Mutating a minibinder against an Nbr1 FW domain

The target was an Nbr1 FW domain-containing protein from Levilinea saccharolytica, possibly just one domain of it. Its binding site spanned strands and loops, mixing many aspartates with polar and hydrophobic side chains.

Target sequence: MQVDAPTSTAVPTLTRPVTSGGGGGSVKATATSSYTDQAKILSTSPQDYSNMPAGRDFDAVWVLKNVGKRAWDTTFYIRHAGGNLKGANTDLVFLPKDVPVNGSVEMTVDFNAPSTPGAYTSYWELVNDDGVAFYRFYITINVPK

Starting binder: VRVFKNKEEFKEFARSKNRYFAHLRRMLRRYRAIHGDGGSSSFYRSIQRELRRISEEMQENREEFFRRRRRRRQ

Here is the predicted structure of the unmutated complex.
């Protein structure tokens, strides 16, 4: 018997050996399980499934926490990793500062809402100084009719 | 494409480019706040092109850095 607590949807993604943070993806692609680099999402802005009028320029901001075993530095970056929404001007953003263990960082990507109504998802990955993706996250917006 | 001597040099490159990128993005936000959606302005579009150019530069230099790093490794 499970209480409908957040654990039934959030926790299983963290116990898998793959990236987590609310993104879909194949578990097979990231079996390198080194927990030296590990992240957790603290917030996403705009809120998931926010309405964005067609053509609207907006920023997505993810707050990522370092829950691994070493500091992140500015050779770490996020990159676009799929979905039907791409960044308006970039597919890659370096970390703006060093992030100590248990520290956090805001990662911002600008977008332009598509013209066709519907739901749009942009998948992104956090990548370490060896070029290894170790955390996957996303944002979904809704373009209303 | 630059050849970086070590990780620290690449880190400095990345930090510098990220600051400039962030500056240009602030310009787009301010423009939008004043003029509304700016997709039709030649000025707005020129800033978007520069952002895209910087993004490509960062990606190319990153790929080369990791390629060279892998080659030097055993």
């Amino acid at each position: 018997m499970q209480v409908d607590a957040p654990t039934s949807t959030a926790v299983p993604t963290l116990t898998r050996p793959v990236t987590s943070g609310g993104g879909g993806g194949s578990v097979k692609a990231t079996a390198t399980s080194s927990y030296t680099d590990q992240a957790k999402i603290l917030s996403t802005s705009p809120q998931d499934y926010s309405n964005m009028p067609a053509g609207r320029d907006f920023d997505a901001v993810w707050v990522l926490k370092n829950v691994g075993k070493r500091a992140w530095d500015t050779t770490f970056y996020i990159r676009h990793a799929g979905g039907n929404l791409k960044g308006a001007n970039t597919d890659l953003v370096f970390l703006p500062k060093d992030v100590p263990v248990n520290g956090s960082v805001e990662m911002t990507v600008d977008f332009n809402a598509p013209s066709t109504p519907g739901a749009y998802t942009s998948y992104w990955e956090l990548v370490n100084d060896d070029g290894v993706a170790f955390y996957r996250f996303y944002i979904t917006i809704n373009v209303p009719k | 494409v630059r050849v970086f001597k070590n990780k620290e040099e690449f880190k400095e490159f990345a930090r510098s480019k990220n600051r400039y990128f962030a500056h240009l993005r602030r310009m787009l936000r301010r423009y939008r706040a004043i003029h509304g959606d700016g997709g039709s302005s030649s000025f707005y579009r020129s800033i978007q092109r520069e952002l895209r150019r910087i993004s490509e530069e960062m990606q190319e230099n990153r790929e080369e850095f990791f390629r060279r790093r892998r080659r030097r490794r055993q």

The 74-residue binder contacted the site with two helices joined by a loop. All structures and binding effects here were inferred by computation, not observed in experiments. Each mutant was made from, and compared with, the best design so far, called the baseline. All mutations were in the binder.

Mutant 1. K7Q/Y44R changed both helices. Lys7, in the first, formed salt bridges with target Asp73 and Asp129 and lay against Thr75; Tyr44, in the second, grazed target Asp57. The mutant was predicted to be a weaker binder than the baseline and was dropped. Its placement on the target was uncertain. Neutral glutamine cannot form salt bridges, a plausible cost, though Y44R may have contributed.

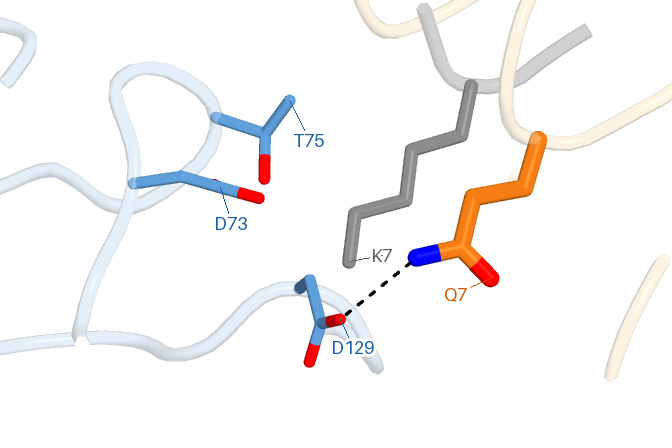
K7Q beside target Asp73, Thr75 and Asp129, with the old side chain gray, the new one orange and target residues blue. Each close-up shows one of several predicted models, with close polar atoms joined by dashes; the text counts only contacts that most of the models share.

Mutant 2. K11P/R69W replaced Lys11, which rested on target Asp73 and Thr75, and Arg69, which bonded to the target's Asp129 backbone and Asp130 side chain. With these mutations, modelled engagement was roughly preserved, and the baseline stayed. No reliable structure emerged to explain this tolerance, which was surprising because proline tends to disrupt helices and both positive charges were gone.

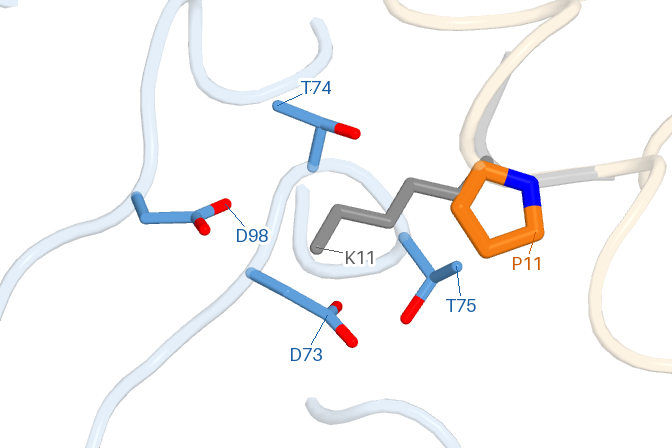
K11P with target Asp73, Thr74, Thr75 and Asp98.

Mutant 3. R25Y/R62H removed an arginine from each helix. Arg25 hydrogen-bonded to the target's Thr108 backbone and paired with Asp110. Arg62 hydrogen-bonded to target Tyr77 but sat near the like-charged Arg79. My read of the prediction was a probable loss in affinity, so the pair was discarded. The new contacts were unresolved, but tyrosine could not have kept the Asp110 salt bridge, which may account for part of the loss.

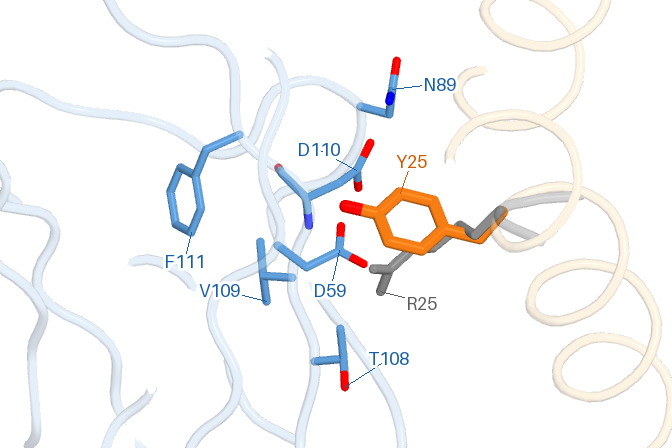
R25Y, laid onto the earlier design's pose, near target Thr108 and Asp110.

Mutant 4. R15D/R62K altered Arg15, which only brushed target Thr74, and Arg62, between target Tyr77 and Arg79. This variant was computed to bind more strongly and became the baseline. Asp15 hydrogen-bonded to Thr74, while Lys62 lay along Tyr77 and Leu92, no longer close to the Arg79 charge. Binder Arg52 also gained a hydrogen bond to target Asn89. A short acceptor for the threonine hydroxyl and reduced repulsion could each have helped.

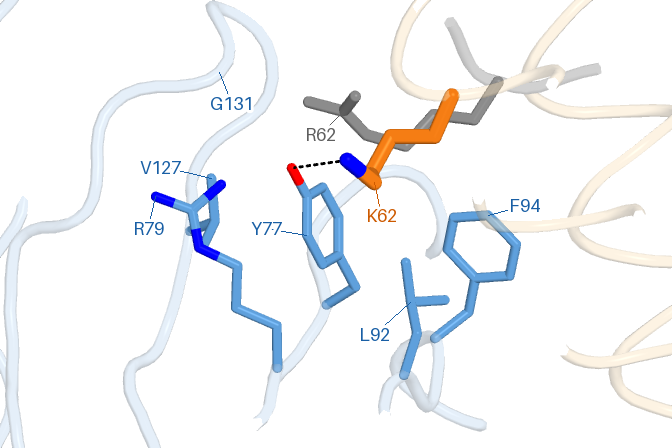
R62K among target Tyr77, Arg79, Leu92 and Phe94.

Mutant 5. D37G/S55Y changed loop residue Asp37, which had no lasting target contact, and second-helix Ser55, which hydrogen-bonded to target Thr90. Engagement was expected to be impaired, and neither mutation was kept. The complex could not be modelled with confidence. Tyrosine may have been too bulky for a place that suited serine, or glycine may have loosened the loop.

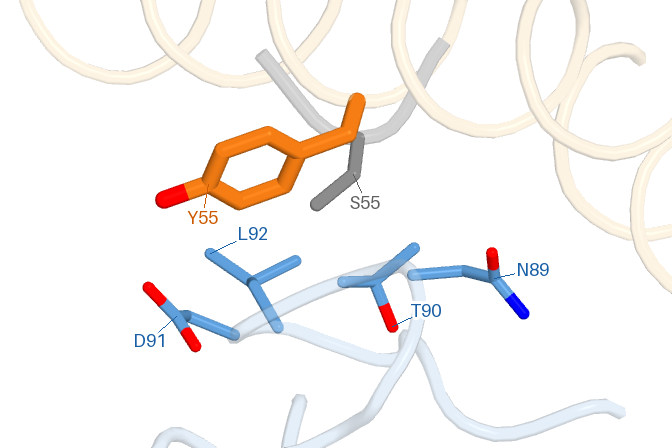
S55Y beside target Asn89, Thr90, Asp91 and Leu92.

Mutant 6. F43R/K62Y exchanged Phe43, which made no consistent target contact, and Lys62, which lay along target Tyr77 and Leu92. The computed verdict was a likely drop in affinity, leaving the baseline unchanged. No dependable binding geometry was found. Both mutants with a ring at position 62 had fared worse, suggesting a preference for a flexible chain, although each carried a second mutation.

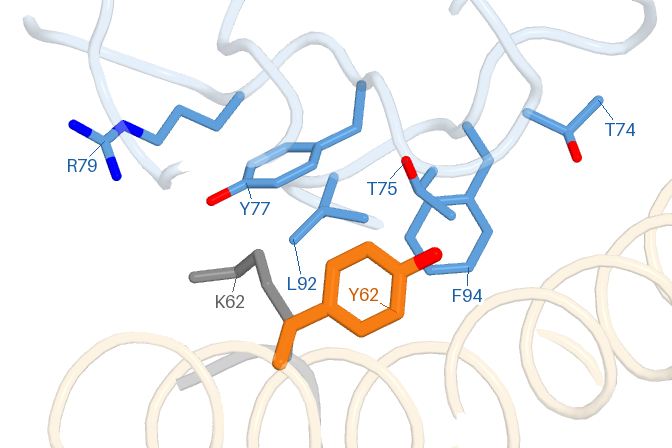
K62Y with target Tyr77, Arg79, Leu92 and Phe94.

Mutant 7. R32I/R69H changed arginines at opposite ends of the interface. Arg32 touched target Asp57 and formed a salt bridge with Asp59; Arg69 engaged target Asp129 and Asp130. The mutant was predicted to be a much weaker binder and was set aside. Its orientation was unclear. Since Arg69 had been replaced without evident cost in mutant 2, suspicion fell more on putting hydrophobic isoleucine against two aspartates, though histidine was not cleared.

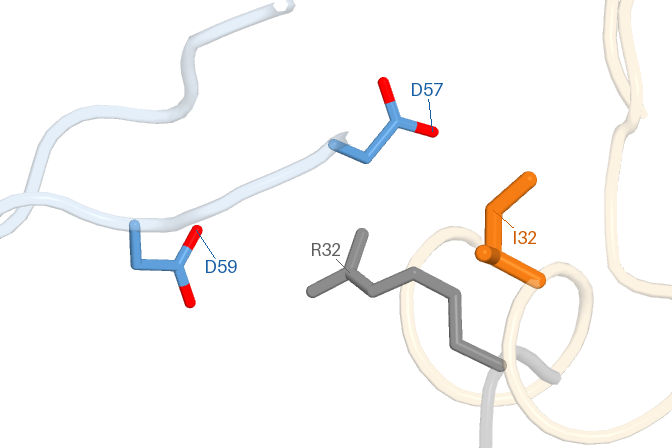
R32I facing target Asp57 and Asp59.

Mutant 8. L51T/F66Y modified the second helix, where Leu51 leaned on target Asn89 and Phe66 covered target Tyr77 and the Asp129 to Gly131 loop. Modelled engagement was severely impaired, and the baseline stood. Without a trustworthy structure, the cause remained open. Threonine is shorter and less favorable in helices than leucine, while tyrosine's hydroxyl may have crowded the target loop.

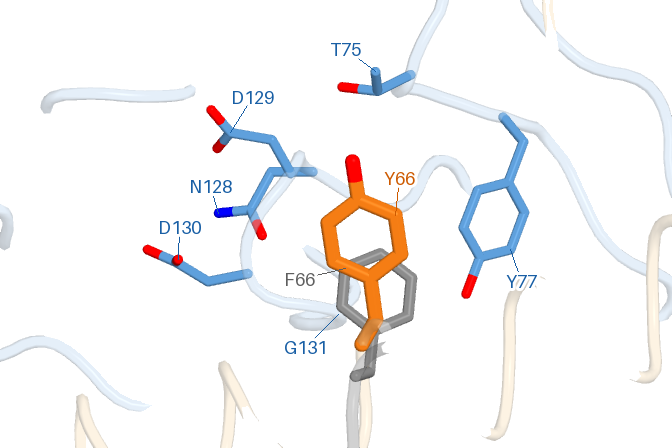
F66Y, laid onto the earlier design's pose, near target Tyr77, Asp129, Asp130 and Gly131.

Mutant 9. A14V/G39A enlarged first-helix Ala14, which touched target Phe94, and loop residue Gly39, which had no regular target partner. My read was a large predicted gain in affinity, and both mutations entered the baseline. Val14 reached Thr74 as well as Phe94, although binder Asn18 lost its contact with Phe94 and Ser55 no longer nestled against Thr90. Valine probably filled a small gap beside the aromatic ring. Ala39 stayed off the target but might have helped by stiffening the loop.

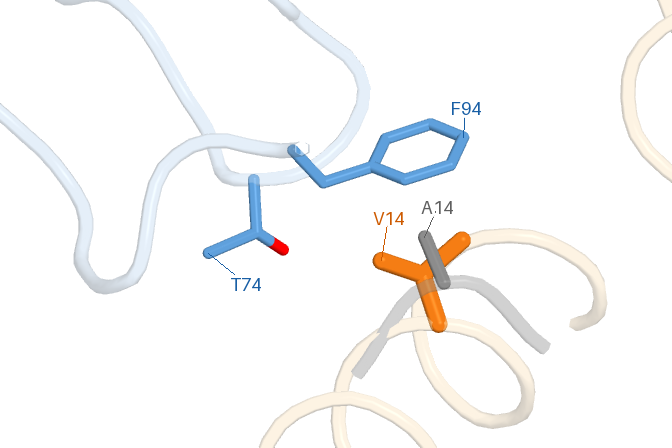
A14V with target Thr74 and Phe94.

Mutant 10. K11R/L51M made conservative swaps at Lys11, which touched target Asp73 and Thr75 and now paired with Asp98, and at Leu51, against target Asn89. The variant was predicted to bind about as well as the baseline and was not adopted. Arg11 kept the Asp98 salt bridge and hydrogen-bonded to Thr74, while Met51 still met Asn89. Binder Asn18 regained Phe94, but Val14 lost Thr74, so small gains and losses may have cancelled.

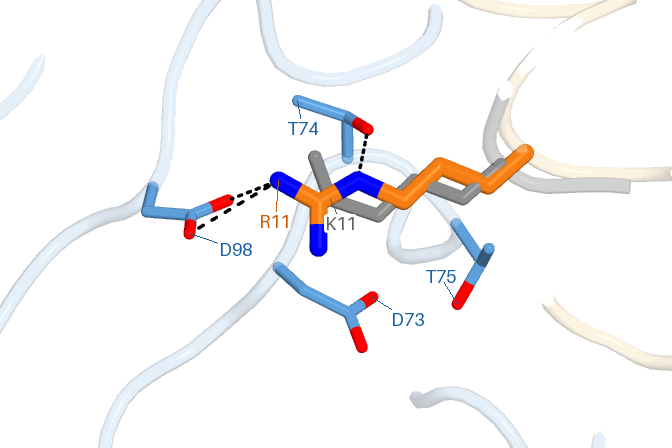
K11R among target Asp73, Thr74, Thr75 and Asp98.

Mutant 11. K11A/Q59E shortened the same lysine and put a charge on Gln59, which skimmed target Leu92. With this pair, engagement was expected to suffer greatly, so it was rejected. Ala11 scarcely reached Thr74 and Thr75, the Asp98 salt bridge vanished, and Glu59 held no stable contact. A more negative binder plausibly suited this acidic site poorly. Yet proline had been tolerated at position 11 in an earlier background, so the lost charge was not a sure explanation.

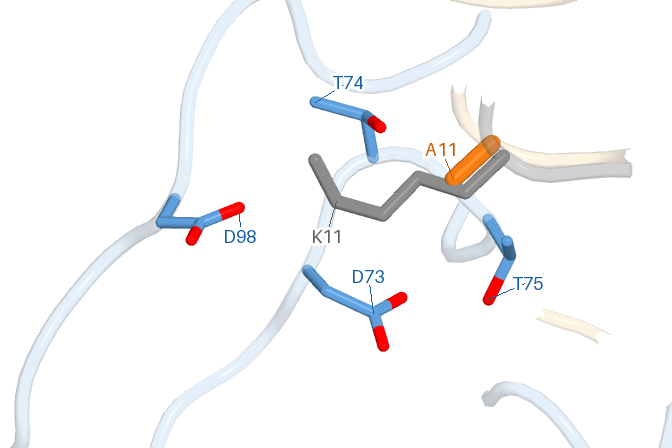
K11A with target Asp73, Thr74, Thr75 and Asp98.

Mutant 12. V14R/L51Y placed larger side chains at Val14, against target Thr74 and Phe94, and Leu51, against target Asn89. The prediction pointed to a steep loss in affinity, and the baseline was retained. The binder could not be positioned reliably. A long, charged arginine probably fitted badly where alanine and valine had sat. Position 51 had accepted methionine, but a rigid ring may have been harder to accommodate.

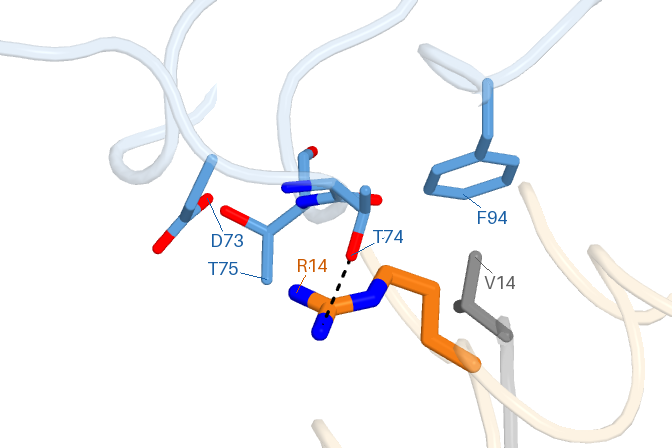
V14R near target Asp73, Thr74, Thr75 and Phe94.

Mutant 13. Q48S/F66M trimmed two second-helix residues. Gln48 lightly touched target Asp57 and Asn89, and Phe66 spread over target Tyr77 and the Asp129 to Gly131 loop. The mutant was computed to be a stronger binder and became the baseline. Ser48 only grazed Asn89, and Met66 rested on Asp130 alone. Elsewhere, binder Phe21 gained target Val93, and the Gly38 backbone replaced Tyr44 in hydrogen-bonding to target Asp57. Less bulk may have let the binder settle differently, despite bringing its Asp37 near the like-charged Asp57 and costing the Ser55 hydrogen bond to Thr90.

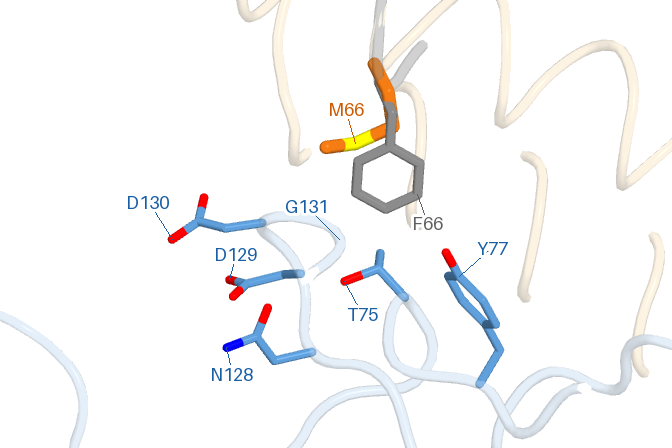
F66M with target Tyr77, Asp129, Asp130 and Gly131.

Mutant 14. S55Y/R69K changed Ser55, resting on target Thr90, and Arg69, bonded to target Asp129 and Asp130. Modelled engagement was impaired, and the pair was not carried forward. Lys69 kept the arginine's interactions. Tyr55 spread across Thr90, Asp91 and Leu92, while binder Gln59 lost its contact with Leu92. Both mutants containing S55Y had now fared worse, hinting that the ring crowded its surroundings despite touching more of the target.

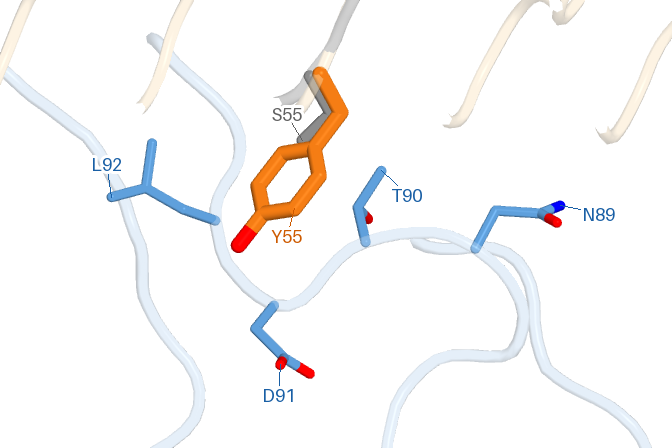
S55Y against target Thr90, Asp91 and Leu92.

Mutant 15. L28Q/G36E replaced first-helix Leu28, in marginal contact with target Asn89 and Asp110, and loop residue Gly36, with no persistent contact. My read was a major predicted loss in affinity, so the baseline held. Gln28 just brushed Asn89, and Glu36 found no partner. Elsewhere, binder Phe21 lost target Val93 and Arg25 no longer lay against Thr108, although Arg29 gained a salt bridge with target Asp59. Leucine may have supported the binder's fold, or glutamate may have been unwelcome near the acidic surface.

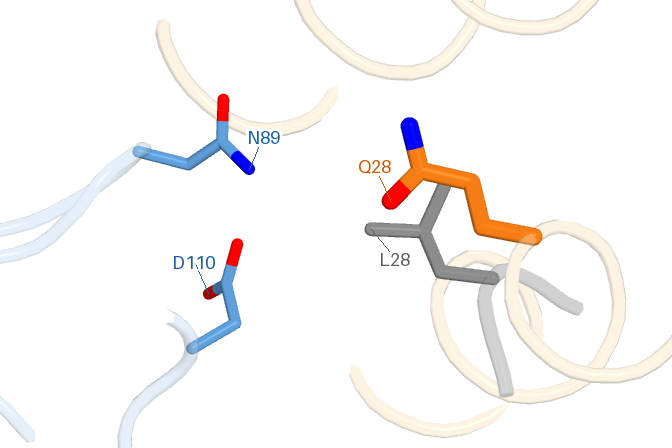
L28Q near target Asn89 and Asp110.

Mutant 16. N18R/F21Q altered the middle of the first helix. Asn18 hydrogen-bonded to the target's Leu95 backbone, and Phe21 lay on target Thr90 and Val93. This variant was predicted to bind far more weakly and was discarded. Arg18 bonded to the Pro96 backbone instead, while Gln21 made no lasting contact. Binder Val14 also lost Thr74, and Gly38 lost Asp57. Removing the phenylalanine's hydrophobic surface was a likely cause, though the longer arginine could also have shifted the helix.

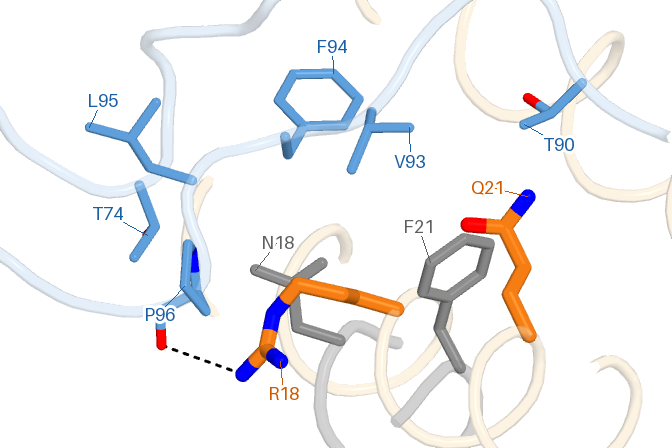
N18R/F21Q with target Thr90, Val93, Leu95 and Pro96.

The best design was mutant 13, carrying A14V/R15D/G39A/Q48S/R62K/F66M. It was predicted to bind far better than the starting binder, with a confidently modelled interface.

Final binder: VRVFKNKEEFKEFVDSKNRYFAHLRRMLRRYRAIHGDGASSSFYRSISRELRRISEEMQENKEEFMRRRRRRRQ

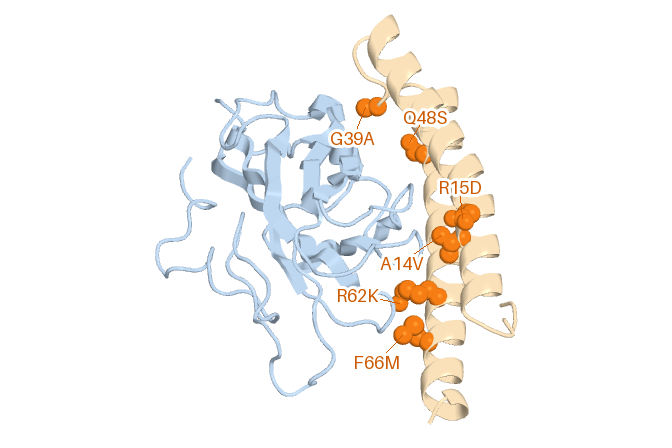
The final complex, with the target pale blue, the binder pale orange and side chains differing from the start as orange spheres.

For this target, the predictions favored a hydrophobic center ringed by positive charge. Binder Phe10, Val14, Met58 and Lys62 gathered around target Phe94, with Phe21 on Thr90 and Val93. Around them, binder Lys7 paired with target Asp73 and Asp129, Lys11 with Asp98, Arg25 with Asp110, Arg32 with Asp59, and Arg69 with Asp130, although positions 11 and 69 showed some tolerance. Short polar side chains at 15 and 18 supplied hydrogen bonds to target Thr74 and the Leu95 backbone.

The favored designs had a compact hydrophobic residue at 14, leucine or methionine at 51, small residues at 48 and 55, and flexible chains at 62 and 66. The predictions argued against bulk at 14 or 55, rings at 51 or 62, polar replacements for Phe21 or Leu28, loss of the charge at 7, 25 or 32, and added acids without a partner. Because mutations always came in pairs, each single-position preference remained an inference.